User: A tryptophan sits on a helix beside an exposed strand in this TPM domain-containing protein from Bacteroidota. What does a minibinder need at that site?

The target sequence: MFPFNNMKPLLTAEEQQQVVACIREAEANTTGELRVFVESRCSYMDAIDRAWELFHKLAMDATERRNAVLVYLAIDDHQYAIVGDKEIYERAGGAMFWESAAVKLRQHLKKGEIGTGLANCVQELGTAMATHFPYDPSITKNELPDEIVFGK

The starting binder: GLTRDQARALRRFLRRMPRLARRLSRALRAEIEVRPLPDGDYLATFDYVGDPGLVNGQAILLAPDADDDDWYVIAAFPKERR

This is the structural model for those sequences.
């Protein structure tokens, strides 16, 4: 019996490369910042609360235009959240757009397609960010240290 | 009000999420709007009051129809921010 022999990386190297490339492409076309945070479990809090806690810990509320987005995934708890700052939420079409993004991500997660699901989600969010907050070289972005951040 | 099927789906979802169920109770009069999806799942939308240090907001939950599917969608956005 091997209750602990199934320890593996949260994302494969290929999945990480795919998602990072999509984040970099998305950010190249917008003043907004987009991050993915992946961990095994969200422990004793709901994914919503964990995602907001991380949003603040990563200083994602420090963008000039209040347009940062965090995609959060707790793989072993099978929970996720998409959280966006005030300006991006309101300008991207409100609840209907964000419902669609969340539903599409779930469809991939149900099939075990973690990397593809995250990459497609990032692309869709990036398109909305570029539409409403197009790249502007006169605006200094607060560069966050990593595109994907892993918890423990 | 909710249909019989919507109420059943929401109750089944909330039994899996006791911390969220308590948050809805603490939110005290959260209005839950439920909308069916083509694949048999439901979207449930409600206002919530965040824990201290977090923002109040709107949450959008996917309430799965099938018992063997435990992926849950939680999307949340600030409704008002200081």
């Amino acid at each position: 019996m091997f209750p602990f022999n199934n320890m593996k990386p949260l994302l494969t190297a290929e999945e990480q490369q795919q998602v990072v490339a999509c984040i970099r492409e998305a950010e190249a076309n917008t003043t907004g910042e987009l991050r993915v945070f992946v961990e095994s479990r969200c422990s004793y809090m709901d994914a919503i609360d964990r995602a907001w806690e991380l949003f603040h810990k990563l200083a994602m509320d420090a963008t000039e235009r209040r347009n940062a987005v965090l995609v959060y995934l707790a793989i072993d708890d099978h929970q996720y959240a998409i959280v966006g700052d005030k300006e991006i939420y309101e300008r991207a079409g409100g609840a209907m757009f964000w419902e669609s993004a969340a539903v599409k991500l779930r469809q991939h997660l149900k099939k075990g397609e973690i990397g593809t699901g995250l990459a497609n989600c990032v692309q869709e969010l990036g398109t909305a960010m570029a539409t409403h907050f197009p790249y502007d070289p006169s605006i200094t972005k607060n560069e966050l240290p990593d595109e994907i951040v892993f918890g423990k | 009000g909710l249909t019989r099927d919507q109420a059943r789906a929401l109750r089944r979802f909330l039994r899996r999420m006791p911390r969220l169920a308590r948050r809805l109770s603490r939110a005290l009069r959260a209005e839950i709007e439920v909308r069916p999806l083509p694949d048999g799942d439901y979207l449930a939308t409600f206002d919530y009051v965040g824990d201290p240090g977090l923002v109040n907001g709107q949450a959008i939950l996917l309430a799965p129809d099938a018992d063997d599917d435990d992926w849950y969608v939680i999307a949340a956005f600030p409704k008002e921010r200081r």

Advisor: That residue is the target's Trp52. The binder's fourth strand pairs with the nearby target strand at His78, Tyr80 and Ile82. All structures and outcomes here are computed, and none of these binders has been made or assayed.

User: What happens when the binder changes leucine 43 to isoleucine and alanine 76 to arginine?

Advisor: Leu43 rests against the target's Glu99, while Ala76 touches target Ile48 and pairs with the Ile82 backbone. Predicted affinity holds about level, so the start remains the working design. Both replacements keep those contacts, which may explain the tolerance.

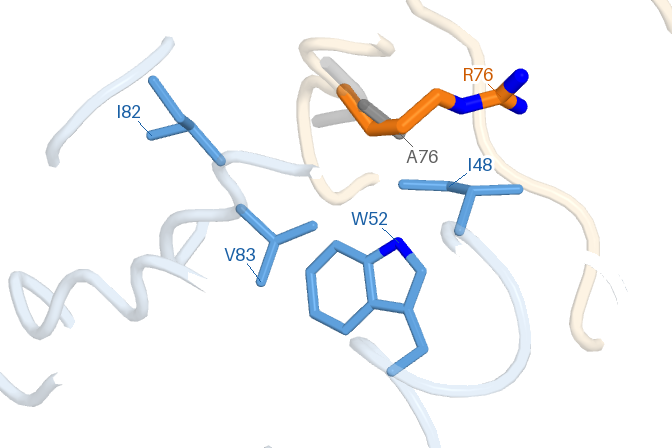
Alanine 76 to arginine near target Ile48, Trp52 and Ile82, with the old side chain gray, the new one orange and target residues blue. Only one of the repeated predictions is pictured each time, with dashes for its possible hydrogen bonds; the text goes by what most predictions agree on, which may be fewer bonds.

User: And arginine 23 to lysine with isoleucine 74 to alanine?

Advisor: Arg23 forms a salt bridge with target Asp49, and Ile74 meets target Ile48 and the Tyr80 backbone. There is little change in predicted affinity, and neither mutation is kept. Lysine preserves the bridge. Alanine only grazes Tyr80, and the contacts don't explain why that loss is tolerated.

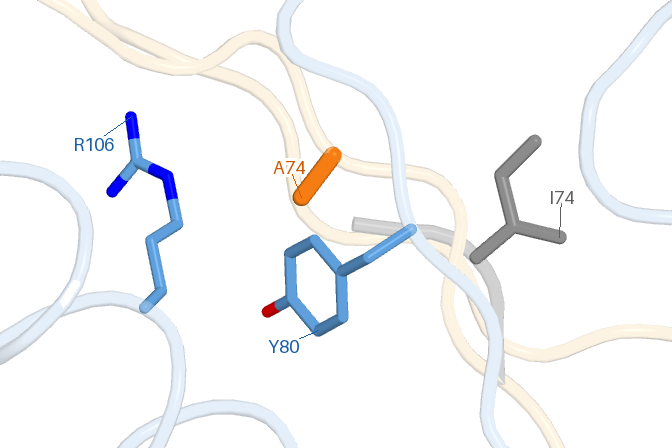
Isoleucine 74 to alanine near target Tyr80 and Arg106, with the old binder overlaid on the new pose.

User: What about arginine 35 to lysine?

Advisor: Arg35 pairs with the target's Glu99. Predicted affinity stays much the same, and the working design stands. Lysine makes the same salt bridge, so either positive side chain seems to serve.

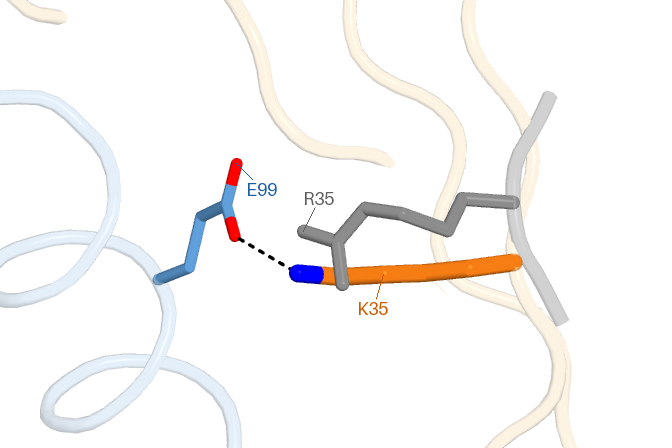
Arginine 35 to lysine beside target Glu99.

User: And aspartate 69 to glycine?

Advisor: Asp69 lies in a loop without a stable target contact. This trial leaves predicted affinity essentially unchanged, so aspartate stays. Glycine gains a backbone hydrogen bond to target His78, but binder Glu80 approaches target Glu90, and their repulsion may offset it.

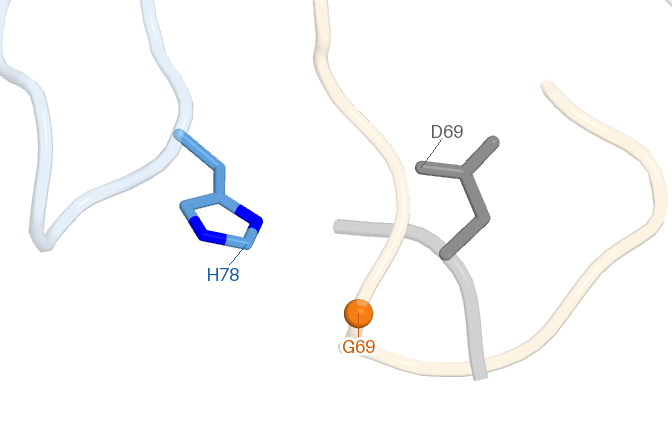
Aspartate 69 to glycine near target His78, with the old binder overlaid on the new pose.

User: How do leucine 20 to arginine and arginine 23 to asparagine fare?

Advisor: Both sit in the second helix, where Leu20 makes a backbone hydrogen bond to target Asp46 and Arg23 bridges to Asp49. Predicted affinity falls, and the pair is dropped. The binder can no longer be placed reliably. Losing the salt bridge could contribute, but the two effects can't be separated.

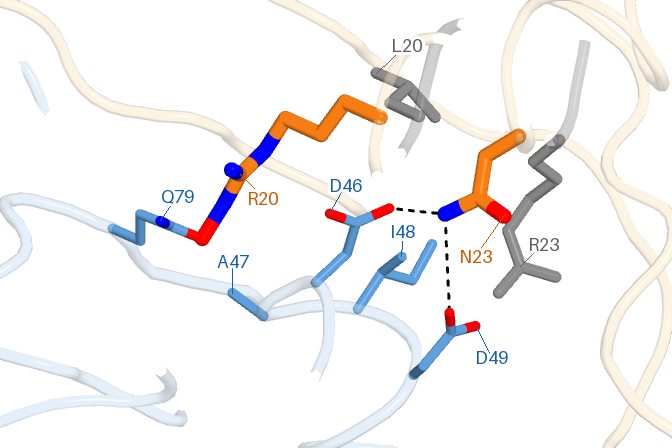
Leucine 20 to arginine and arginine 23 to asparagine near target Asp46 and Asp49.

User: What does tyrosine 72 to leucine do?

Advisor: Tyr72, on the fourth strand, pairs with the backbone of target His78. Predicted affinity rises sharply, and this becomes the working design. Leu72 keeps that bond, adds one to the target's Tyr80 backbone and lies against Gln79. Binder Arg16 also gains hydrogen bonds to target Asp77 and Gln79. A hydrophobic side chain smaller than the ring may let the strands settle together.

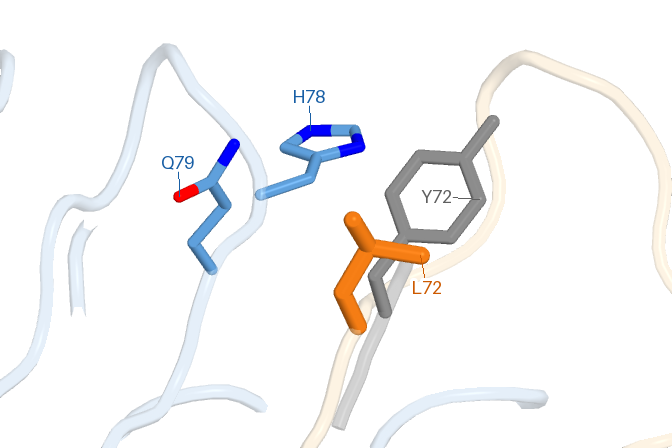
Tyrosine 72 to leucine beside target His78 and Gln79.

User: From there, what about methionine 17 to lysine with leucine 37 to asparagine?

Advisor: Met17, in a loop, contacts target Asp46, and Leu37, on the first strand, contacts target Glu99. A large fall in predicted affinity follows, so neither is kept. No dependable pose emerges. Nonpolar packing may matter even beside these acidic residues, though neither mutation can be blamed alone.

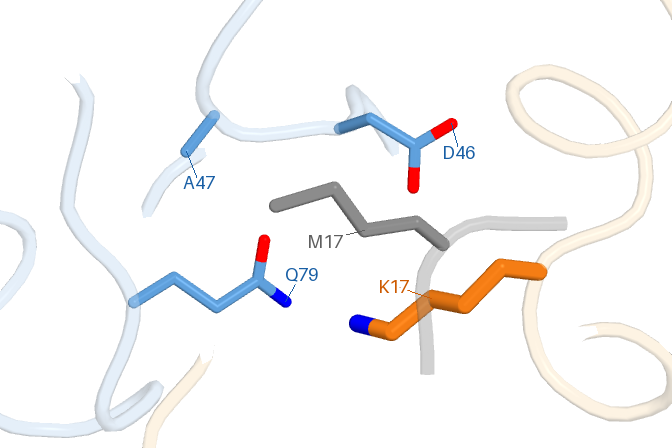
Methionine 17 to lysine near target Asp46, Ala47 and Gln79.

User: And arginine 16 to lysine with aspartate 65 to tyrosine?

Advisor: Arg16 reaches from the first helix to target Asp77 and Gln79, whereas the loop residue Asp65 has no regular target partner. Predicted affinity falls, leaving the working design as it is. Lys16 merely brushes target Asp46 and Gln79, and Tyr65 finds no lasting contact. Lysine probably can't reproduce arginine's spread of hydrogen bonds, but removing the aspartate may also count.

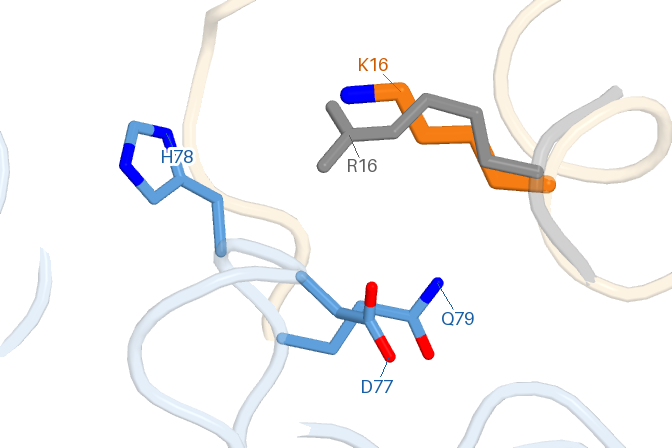
Arginine 16 to lysine near target Asp77, His78 and Gln79.

User: What about aspartate 65 to lysine on its own?

Advisor: Asp65 has no steady hold on the target to lose. Predicted affinity falls steeply, so aspartate stays. Lysine makes no stable contact either, while binder Leu61 and Lys79 lose contacts with target Ala102 and Tyr89. That hardly explains so large an effect. The negative charge might support the loop's shape or complement the target's Arg106 and Lys110, which would also fit the tyrosine trial.

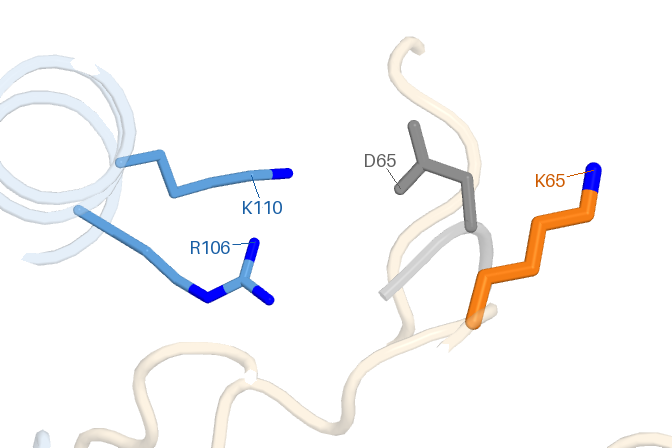
Aspartate 65 to lysine with target Arg106 and Lys110.

User: How about methionine 17 to serine and alanine 76 to isoleucine?

Advisor: Met17 leans on target Asp46. In the working design, Ala76 nestles against target Ile48 and Trp52 and pairs with the backbones of Ile82 and Gly84. Predicted affinity falls a long way, and both are discarded. Serine scarcely reaches Asp46, while isoleucine keeps the packing but loses the Gly84 bond. Either loss could be responsible.

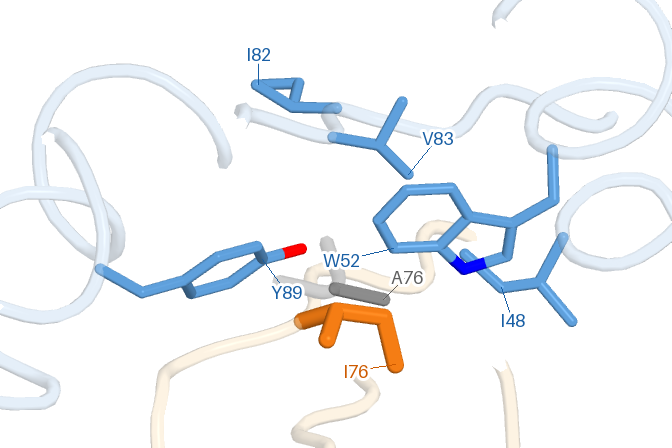
Alanine 76 to isoleucine among target Ile48, Trp52 and Ile82.

User: And alanine 76 to phenylalanine alone?

Advisor: Ala76 starts with the same packing and both backbone partners. Predicted affinity falls, so alanine remains. Phenylalanine still touches target Ile48 and Trp52 but also loses Gly84, suggesting that bulk pries the strands apart. Arginine may have been tolerated here because the starting design has no such bond to lose.

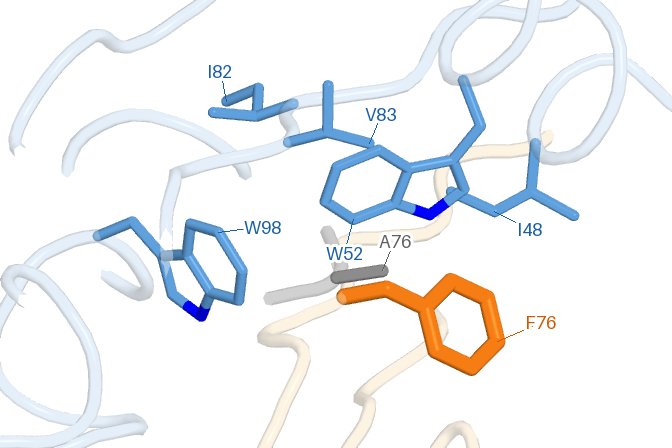
Alanine 76 to phenylalanine among target Ile48, Trp52, Ile82 and Trp98.

User: What comes of valine 55 to isoleucine with proline 78 to leucine?

Advisor: Val55, on the third strand, has no consistent target contact in the working design. Pro78, on the fourth, touches target Trp52, Asp85 and Lys86. Predicted affinity rises, and both mutations join the working design. Ile55 reaches Trp52, while Leu78 rests on Asp85 and pairs with the target's Gly84 backbone. Unlike proline, leucine has a backbone NH to donate, which plausibly extends the strand pairing, although the longer side chain at 55 may contribute too.

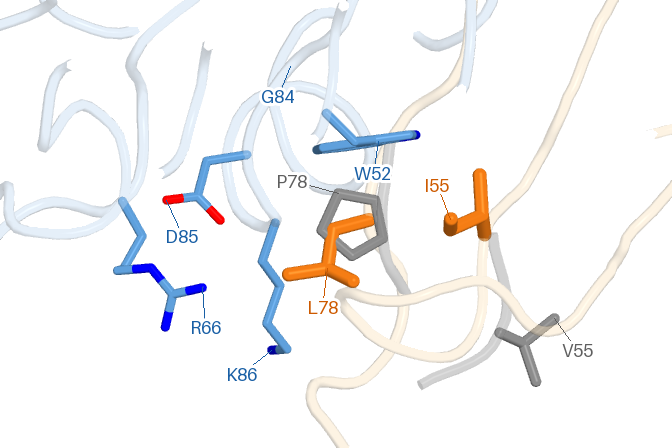
Proline 78 to leucine and valine 55 to isoleucine near target Trp52, Gly84 and Asp85.

User: What about leucine 72 to asparagine?

Advisor: Leu72 now pairs with the backbones of target His78 and Tyr80 without packing against Gln79. The fall in predicted affinity is large, and leucine stays. Asparagine keeps both bonds and even touches Gln79, so those contacts don't explain it. Its polarity and weak preference for strands are possible causes.

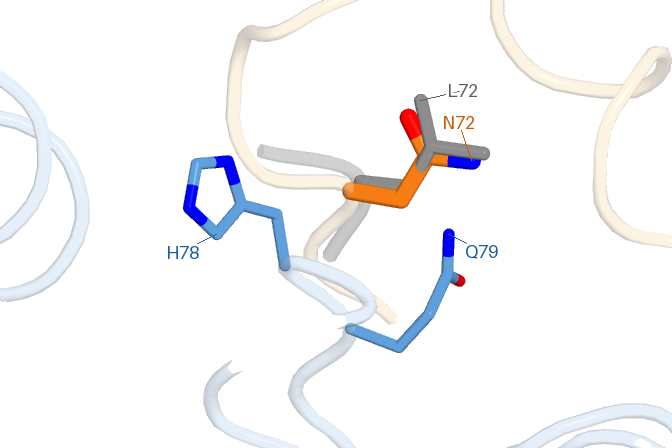
Leucine 72 to asparagine beside target His78 and Gln79.

User: And leucine 72 to valine?

Advisor: Leucine again starts out bonded to target His78 and Tyr80. Predicted affinity falls, though less than with asparagine, and valine is not kept. Both bonds survive. Valine suits strands well, so leucine's length and shape probably matter too.

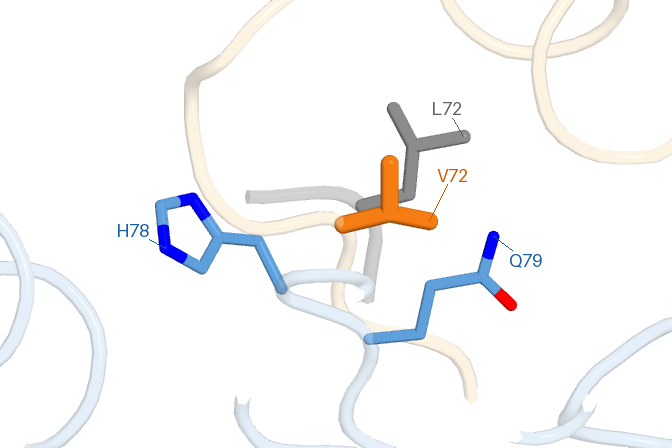
Leucine 72 to valine beside target His78 and Gln79.

User: How does aspartate 39 to serine with leucine 72 to serine compare?

Advisor: Asp39 sits in a loop with no fixed target partner, and Leu72 has its two backbone bonds. Predicted affinity falls heavily, so the working design stands. Ser39 skims target Val103 and Gln107. Ser72 keeps its bonds, but binder Pro52, Asn56 and Gln58 lose their packing on target aromatics. This fits a preference for leucine at 72, without isolating it.

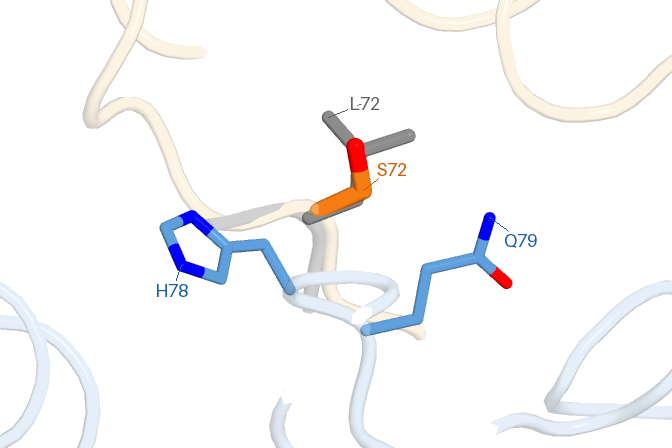
Leucine 72 to serine beside target His78 and Gln79.

User: And aspartate 70 to histidine with leucine 78 to tyrosine?

Advisor: Asp70, in a loop, forms salt bridges with target Arg106 and Lys110, while Leu78 holds target Gly84 and Asp85. Predicted affinity falls far below that of the working design, which is retained. Histidine loses both bridges. Tyrosine spreads over target Trp52, Asp85, Lys86 and Tyr89 but gives up the Gly84 bond. The added packing apparently can't make up for the combined losses.

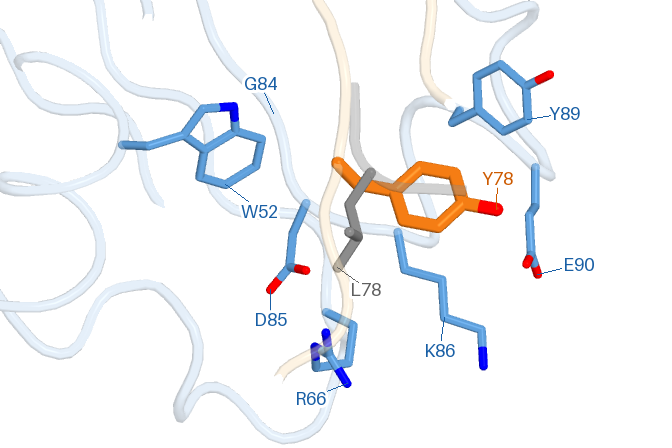
Leucine 78 to tyrosine among target Trp52, Gly84, Asp85, Lys86 and Tyr89.

User: What does asparagine 56 to methionine do?

Advisor: Asn56, on the third strand, lies against target Tyr89. With methionine, predicted affinity falls, so asparagine stays. Met56 contacts target Trp52 instead, while binder Pro52 and Ile55 lose that ring and binder Gln58 leaves target Trp98. Methionine seems to displace its neighbors.

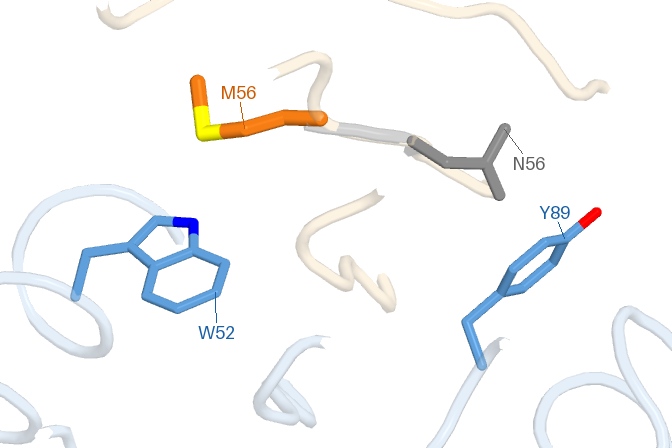
Asparagine 56 to methionine near target Trp52 and Tyr89.

User: Which design comes out best overall?

Advisor: It carries tyrosine 72 to leucine, valine 55 to isoleucine and proline 78 to leucine. Its predicted affinity is far above the start's, and its interface is confidently modelled.

Its sequence: GLTRDQARALRRFLRRMPRLARRLSRALRAEIEVRPLPDGDYLATFDYVGDPGLINGQAILLAPDADDDDWLVIAAFLKERR

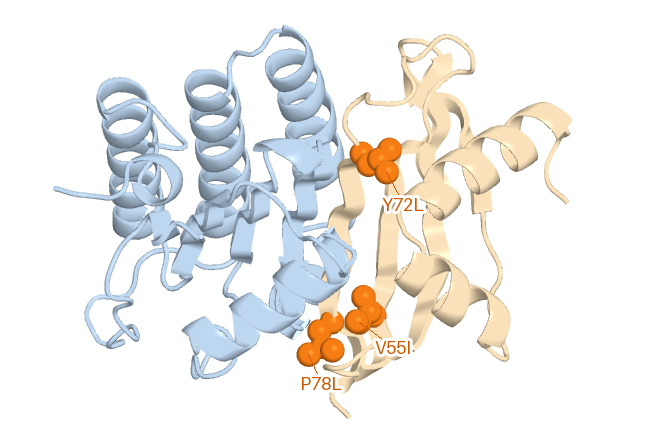
The whole final complex, with the target pale blue, the binder pale orange and side chains that differ from the start as orange spheres.

User: So what does this target want from a binder?

Advisor: The predictions favor a strand paired along the target's backbone from His78 to Gly84, through binder positions 72, 74, 76 and 78. Leucine at 72 is the clearest preference, ahead of the aromatic, shorter and polar alternatives tried. Alanine suits 76, and Leu78 is favored together with Ile55, which reaches the target's Trp52. Binder Trp71 and Phe77 fill hydrophobic patches at either end, though no trial varies them.

Around that strand, the favored design has positive residues at 23 and 35 facing target Asp49 and Glu99, and Asp70 facing target Arg106 and Lys110. It also keeps its own Arg16, Met17 and Leu37, although support for these and Asp70 comes only from paired mutations. The predictions argue against bulk at 76 that costs a backbone bond, methionine at 56, and lysine in place of Asp65, even though that aspartate has no steady contact with the target.